Student: The target is an SRPBCC family protein from Actinomycetes, or possibly one domain of it. Its sequence is: MKLLFEASERVAAPITRVQPLLDEGWALDAFLGRGGPTAYQYIDVDHRDGVVGFQGHWWYRGELSAAPENGTTLLTYRVYNIAPRLAWAVPLANKMFIGYDKQVRSSAAGLARAIEQHLT

The starting design is a 72-residue minibinder: SEAEAEERARRSLKIFVRNLKALLKKDRGDGPTDAELERDAREIARNILIDMFVGVSPKAPRARRRLLRLLQ

Backbone model:
Amino acid sequence: MKLLFEASERVAAPITRVQPLLDEGWALDAFLGRGGPTAYQYIDVDHRDGVVGFQGHWWYRGELSAAPENGTTLLTYRVYNIAPRLAWAVPLANKMFIGYDKQVRSSAAGLARAIEQHLT
Amino acid sequence: SEAEAEERARRSLKIFVRNLKALLKKDRGDGPTDAELERDAREIARNILIDMFVGVSPKAPRARRRLLRLLQ
């Protein structure tokens, strides 16, 4: 398992309000935007030590976690390459499709804003 | 523009599939036909890209649909 991308965003709410949204699955559902048809929609979800993990079909593993930071929460999104075979193809795809690192950061920021809006 | 974005995506996918096909040919030798290598390379590309957009799907739905359509 190799870390590819990491983005952190501040959530203007205490950890005691944010962590339950991760634990109960609300945050992941908001993050993935579940709804409507998709060609490839099965995602395995796990929870460990307050971290929400979610895995795609082959190479993708995402993790969402939260930590307290001075009365607010630091939300962290990590993307890993877990490909059992042809792992070299993932870096090639990332290089060919410009802006993927921006998309990871934008996703983390979007979730942070969605959490804030949900809690107001 | 949408037309420019579509053309860039088509060009990038063509290069990506070509690279995968070359690596598959190197791995599998002379057994597979060119058509079989092309089909397999496109399926691998599709599976990689589906997973790539798992974590960003709501943020780039047009780009995701475009790429998957082009790999049909």

What is the site like?

Tutor: It combines helices, loops and a little strand, with many aromatic and aliphatic side chains among polar ones. Every structure here is computed, and each edit's effect is inferred from a score of the predicted interface rather than measured.

Student: Let's compare each mutant with the template, meaning the best design so far. What does V56L, in a binder loop, do?

Tutor: It is predicted to be harmless, but no better. Neither the start nor this mutant docks convincingly, so there are no contacts to compare, and the template stays.

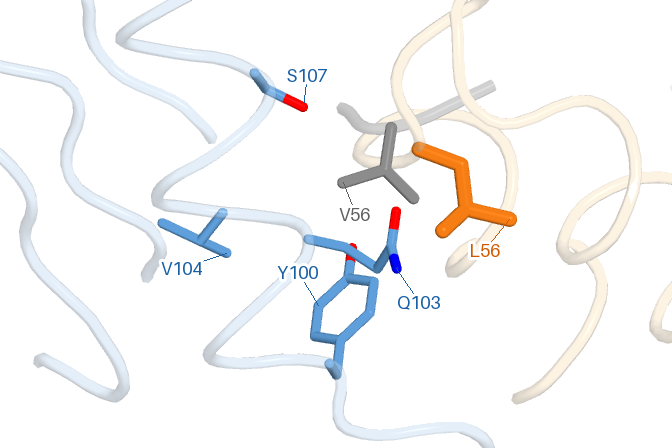
V56L near target Y100, Q103, V104 and S107, with the old side chain gray, the new one orange and target residues blue. In every panel, a dashed line is a polar contact in that particular model; the text counts only contacts that most of the models share.

Student: And I48F with I50S, in binder helix 2?

Tutor: The score is essentially unchanged, and neither edit is kept. The binder's placement remains uncertain.

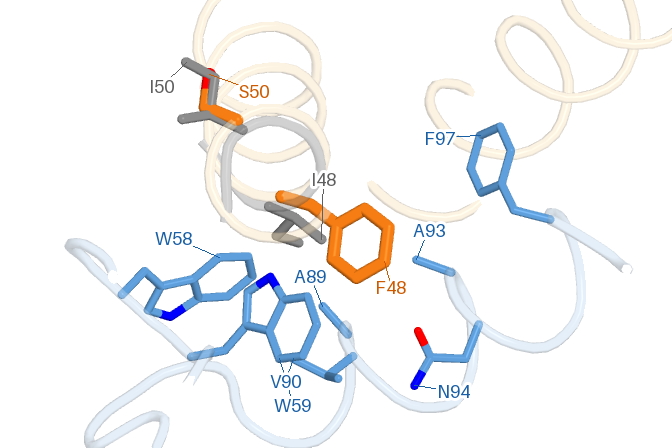
I48F and I50S, with target residues including W58, W59 and F97.

Student: What about D51H in helix 2 with P58A in helix 3?

Tutor: That pair is predicted to be harmful and is dropped. It removes a negative charge and a rigid proline, but without a reliable structure the cause is unclear.

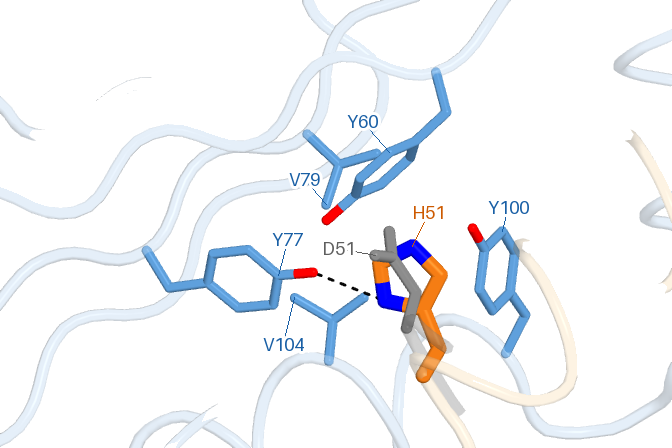
D51H near target Y60, Y77 and Y100, with the old binder overlaid on the new pose.

Student: How does L49N, in helix 2, fare?

Tutor: It is inferior by the score, so leucine stays. No dependable contacts explain this, though asparagine is more polar and less suited to a helix.

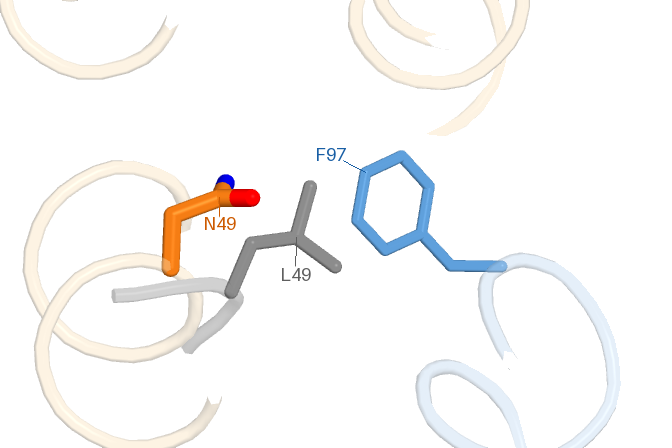
L49N beside target F97.

Student: And L49Q together with the loop edit G55V?

Tutor: They are predicted to diminish binding and are set aside. Docking is still unresolved, and either the polar glutamine or the loss of flexible glycine could be responsible.

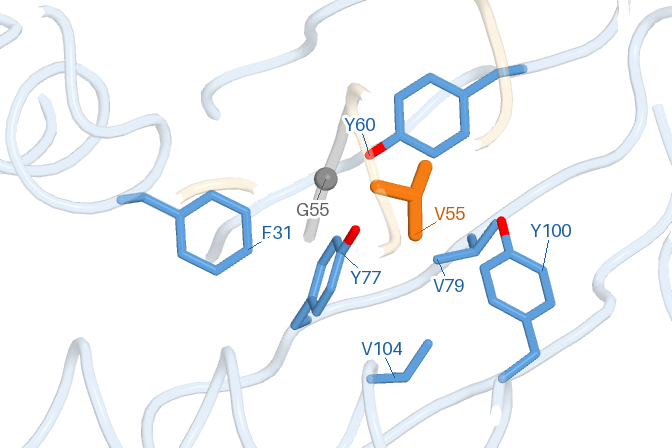
G55V, with target residues including F31, Y60 and Y100.

Student: What does S57V do in that loop?

Tutor: By the score, it makes little difference. Trading a hydroxyl for a nonpolar branch leaves the placement unsettled, and the start remains the template.

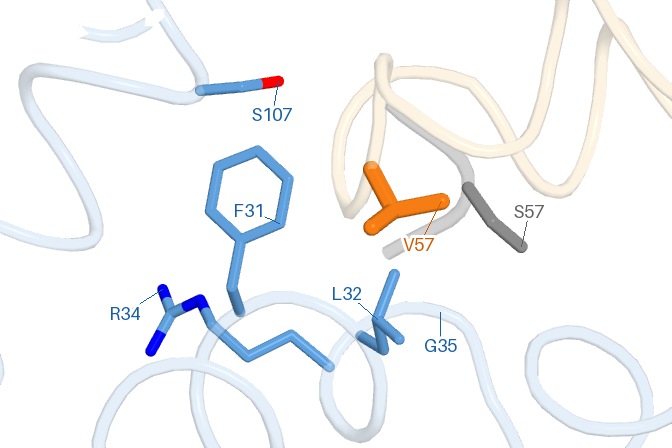
S57V, with target residues including F31, L32 and S107.

Student: What about L24V and D27E, in helix 1?

Tutor: This mutant is far superior by the score and becomes the template. The binder now has a defined pose, with E27 forming a salt bridge to target R85 and V24 grazing target R85 and L86. Glutamate's extra reach may help it meet the arginine, but neither edit is tested alone.

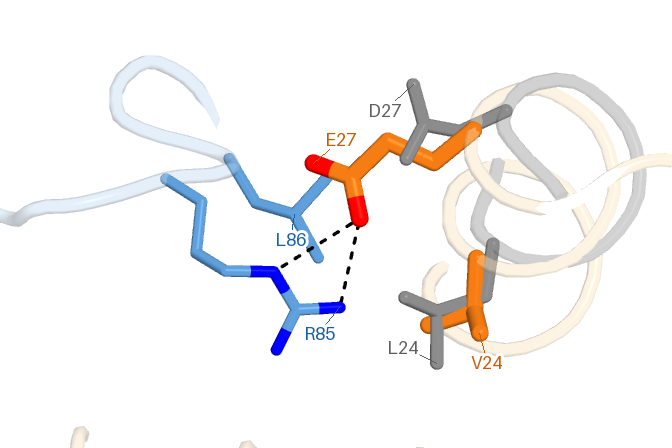
L24V and D27E near target R85 and L86, with the old binder overlaid on the new pose.

Student: And I48Y, in helix 2?

Tutor: It is predicted to be very harmful, so isoleucine stays. I48 rests against target W59 and V90, with a backbone hydrogen bond to W59. Tyrosine keeps that bond, adds one to target N94, and lies against target W58, W59, A93 and F97.

Elsewhere, binder M52 gains contact with target W59, but binder S12, F16 and L23 lose target F97, L92 and L86, respectively. The bulky ring may push helix 1 away. The earlier mutant containing I48F had no settled interface to disturb.

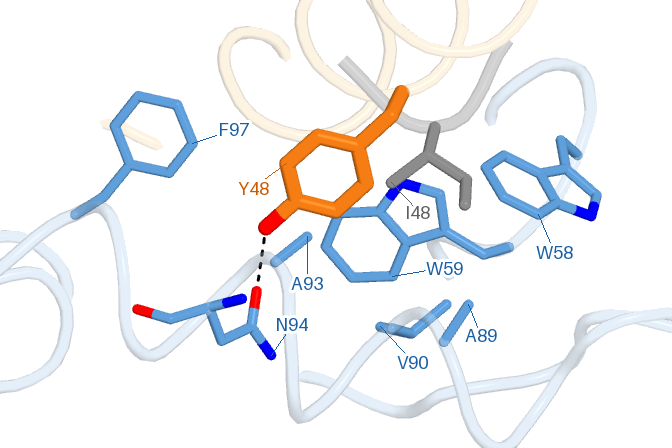
I48Y among target residues including W59, V90, N94 and F97.

Student: What happens with N19L, in helix 1?

Tutor: It is predicted to be helpful and is carried forward. Both side chains only brush target L92, and binder N47 loses a hydrogen bond to target H57, so the contacts don't explain the gain. Leucine may simply steady the helix.

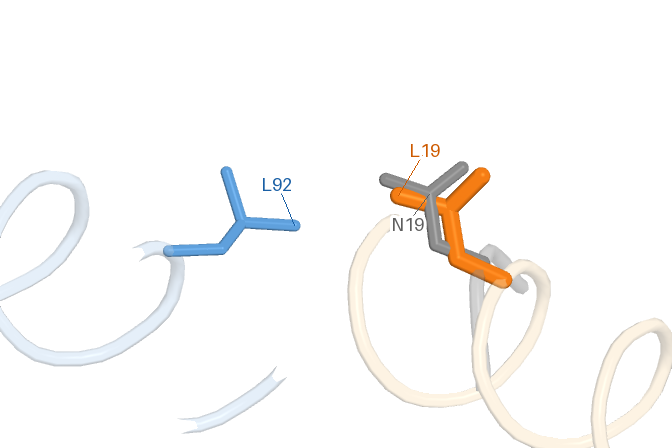
N19L beside target L92.

Student: And D51N, in helix 2?

Tutor: Predicted binding diminishes sharply, and the edit is rejected. D51 nestles against the target stretch from G56 to Y60, hydrogen bonding to the backbone of H57, W58, W59 and Y60. With asparagine, no reliable pose remains. Both carboxylate oxygens can accept bonds from backbone NH groups, so a neutral amide probably fits poorly despite its similar size.

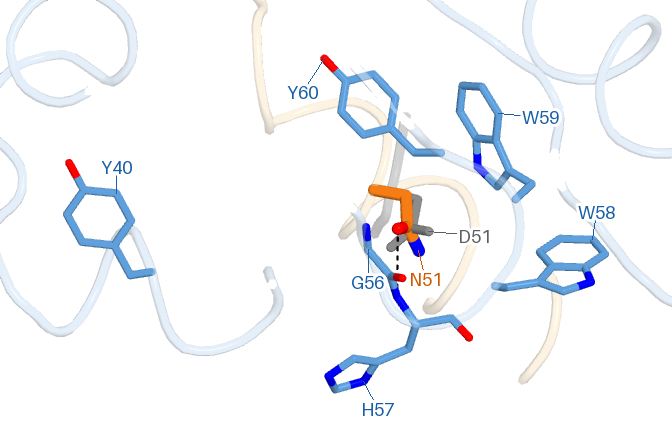
D51N, with target Y40 and the stretch from G56 to Y60.

Student: How about R64I, in helix 3?

Tutor: This edit is predicted to boost binding and joins the template. Arginine only skims target Y40, whereas isoleucine sits against target I98, plausibly a better nonpolar match. Binder M52 also gains target A93, although it and binder L13 lose target F97.

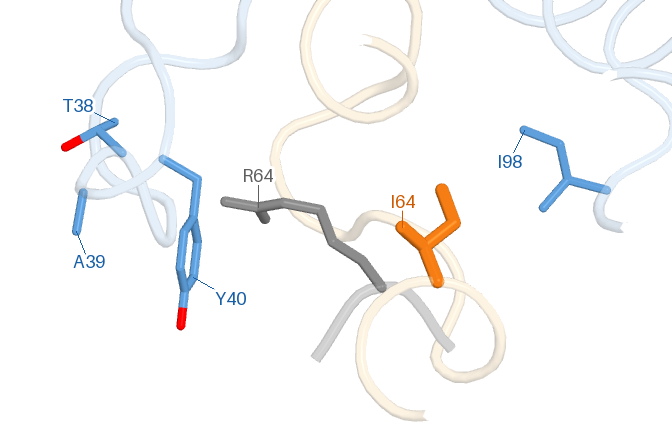
R64I, with target T38, A39, Y40 and I98.

Student: What of F53Q in helix 2 with P61L in helix 3?

Tutor: The mutant is superior by the score, so both are kept. Neither old residue has a lasting target contact, while Q53 lightly meets target A39 and Y40, and L61 grazes target G35 and P37. Binder I48, M52 and A60 gain packing against target A89, F97 and I98, respectively. The binder may be seating better, though the credit can't be divided.

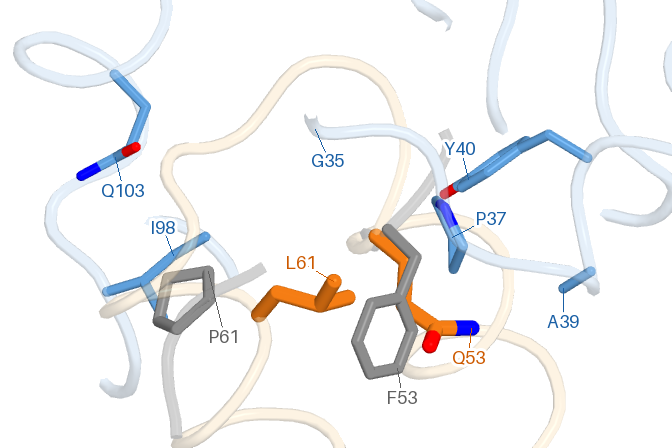
F53Q and P61L, with target residues including G35, P37, A39 and Y40.

Student: And L49H, in helix 2?

Tutor: It is far inferior by the score and is discarded. L49 leans on target F97, while the histidine mutant has no trustworthy placement. All the mutants with a polar residue here fare worse, suggesting that leucine supports the interface or the binder's own fold.

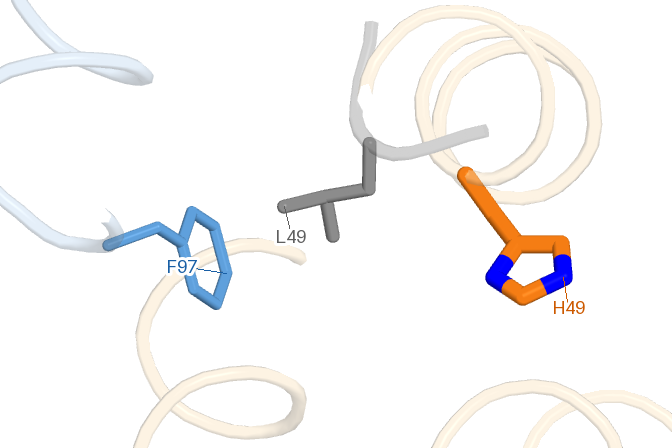
L49H beside target F97.

Student: What do D40E and M52F, both in helix 2, do?

Tutor: Together they are predicted to be helpful, and both enter the template. E40 preserves the salt bridge to target R85. Like methionine, F52 contacts target N94, I98 and Y100, but it exchanges A93 and F97 for W59 and V90. A ring may suit that aromatic neighborhood, though its effect isn't isolated.

Binder N47 regains its bond to target H57, and binder F16 shifts from target A89 to L92. The gain comes despite binder R28 nearing the like-charged target R85, binder L49 losing target F97, and binder S57 losing a hydrogen bond to target Q103.

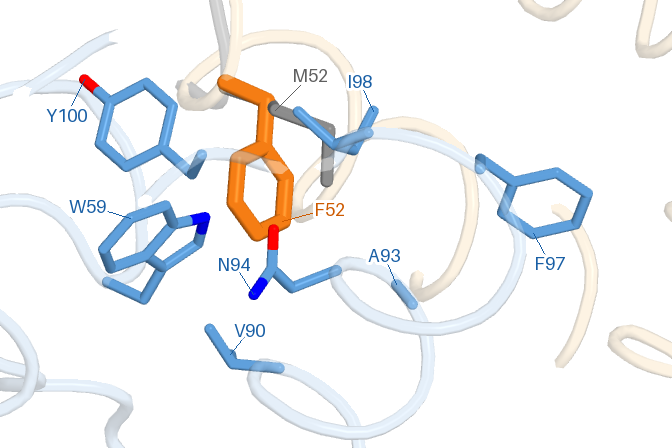
M52F among target residues including W59, V90, I98 and Y100.

Student: And I50Q in helix 2 with A60L in helix 3?

Tutor: They are predicted to be harmless but bring no gain, so the template stands. Position 50 gives up a faint contact with target Y40. L60 packs against target I98 and Q103, where alanine only brushes Q103, yet that added contact yields no net benefit in this pair.

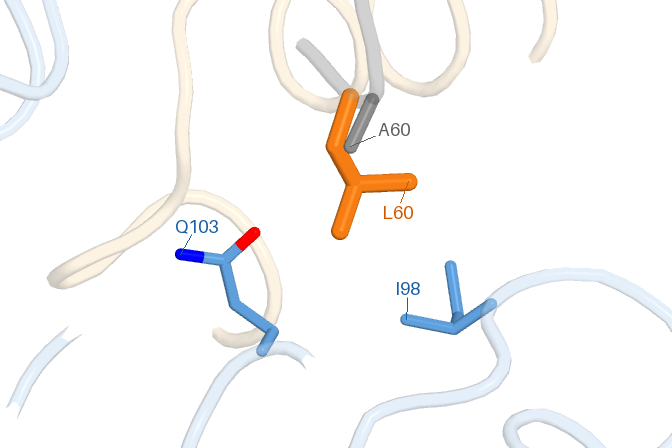
A60L beside target I98 and Q103.

Student: What about L20N, in helix 1?

Tutor: It is predicted to diminish binding greatly, so leucine stays. L20 makes only glancing contact with target L86 and A89, yet the mutant no longer docks convincingly. Those contacts hardly explain it; perhaps leucine helps hold the binder's helices together.

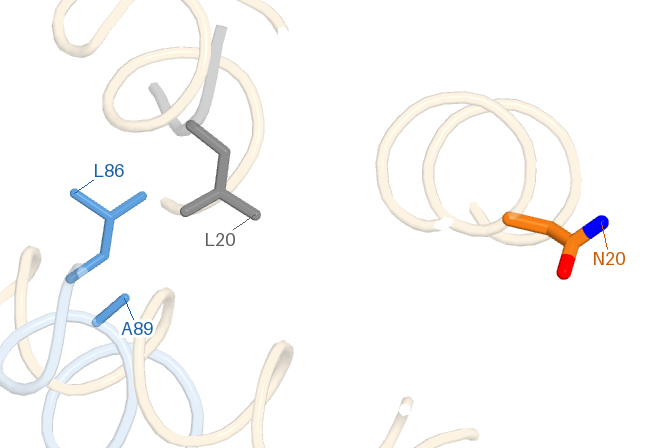
L20N near target L86 and A89, with the mutant overlaid on the template's pose.

Student: Which design is best overall?

Tutor: The one carrying N19L, L24V, D27E, D40E, M52F, F53Q, P61L and R64I. It is far superior to the start by the score, and its interface is confidently predicted. Its sequence is: SEAEAEERARRSLKIFVRLLKALVKKERGDGPTDAELEREAREIARNILIDFQVGVSPKALRAIRRLLRLLQ

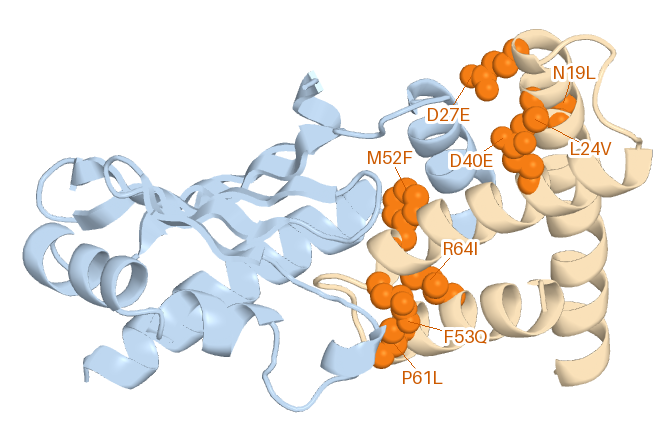
The final complex, with the target pale blue, the binder pale orange and side chains that differ from the start as orange spheres.

Student: So what does this target want from a binder?

Tutor: The predictions favor aspartate at binder position 51, facing the target backbone from H57 to Y60. Beside it they favor nonpolar packing, with binder I48 and F52 against target W59 and V90, binder I64 against target I98, and binder F16 against target L92, M96 and F97. Glutamates at binder positions 27 and 40 pair with target R85, although these, like F52, are only assessed alongside other edits.

They disfavor asparagine at binder position 51, tyrosine at 48, and polar replacements for the leucines at 20 and 49, even though those leucines have little target contact in the best design.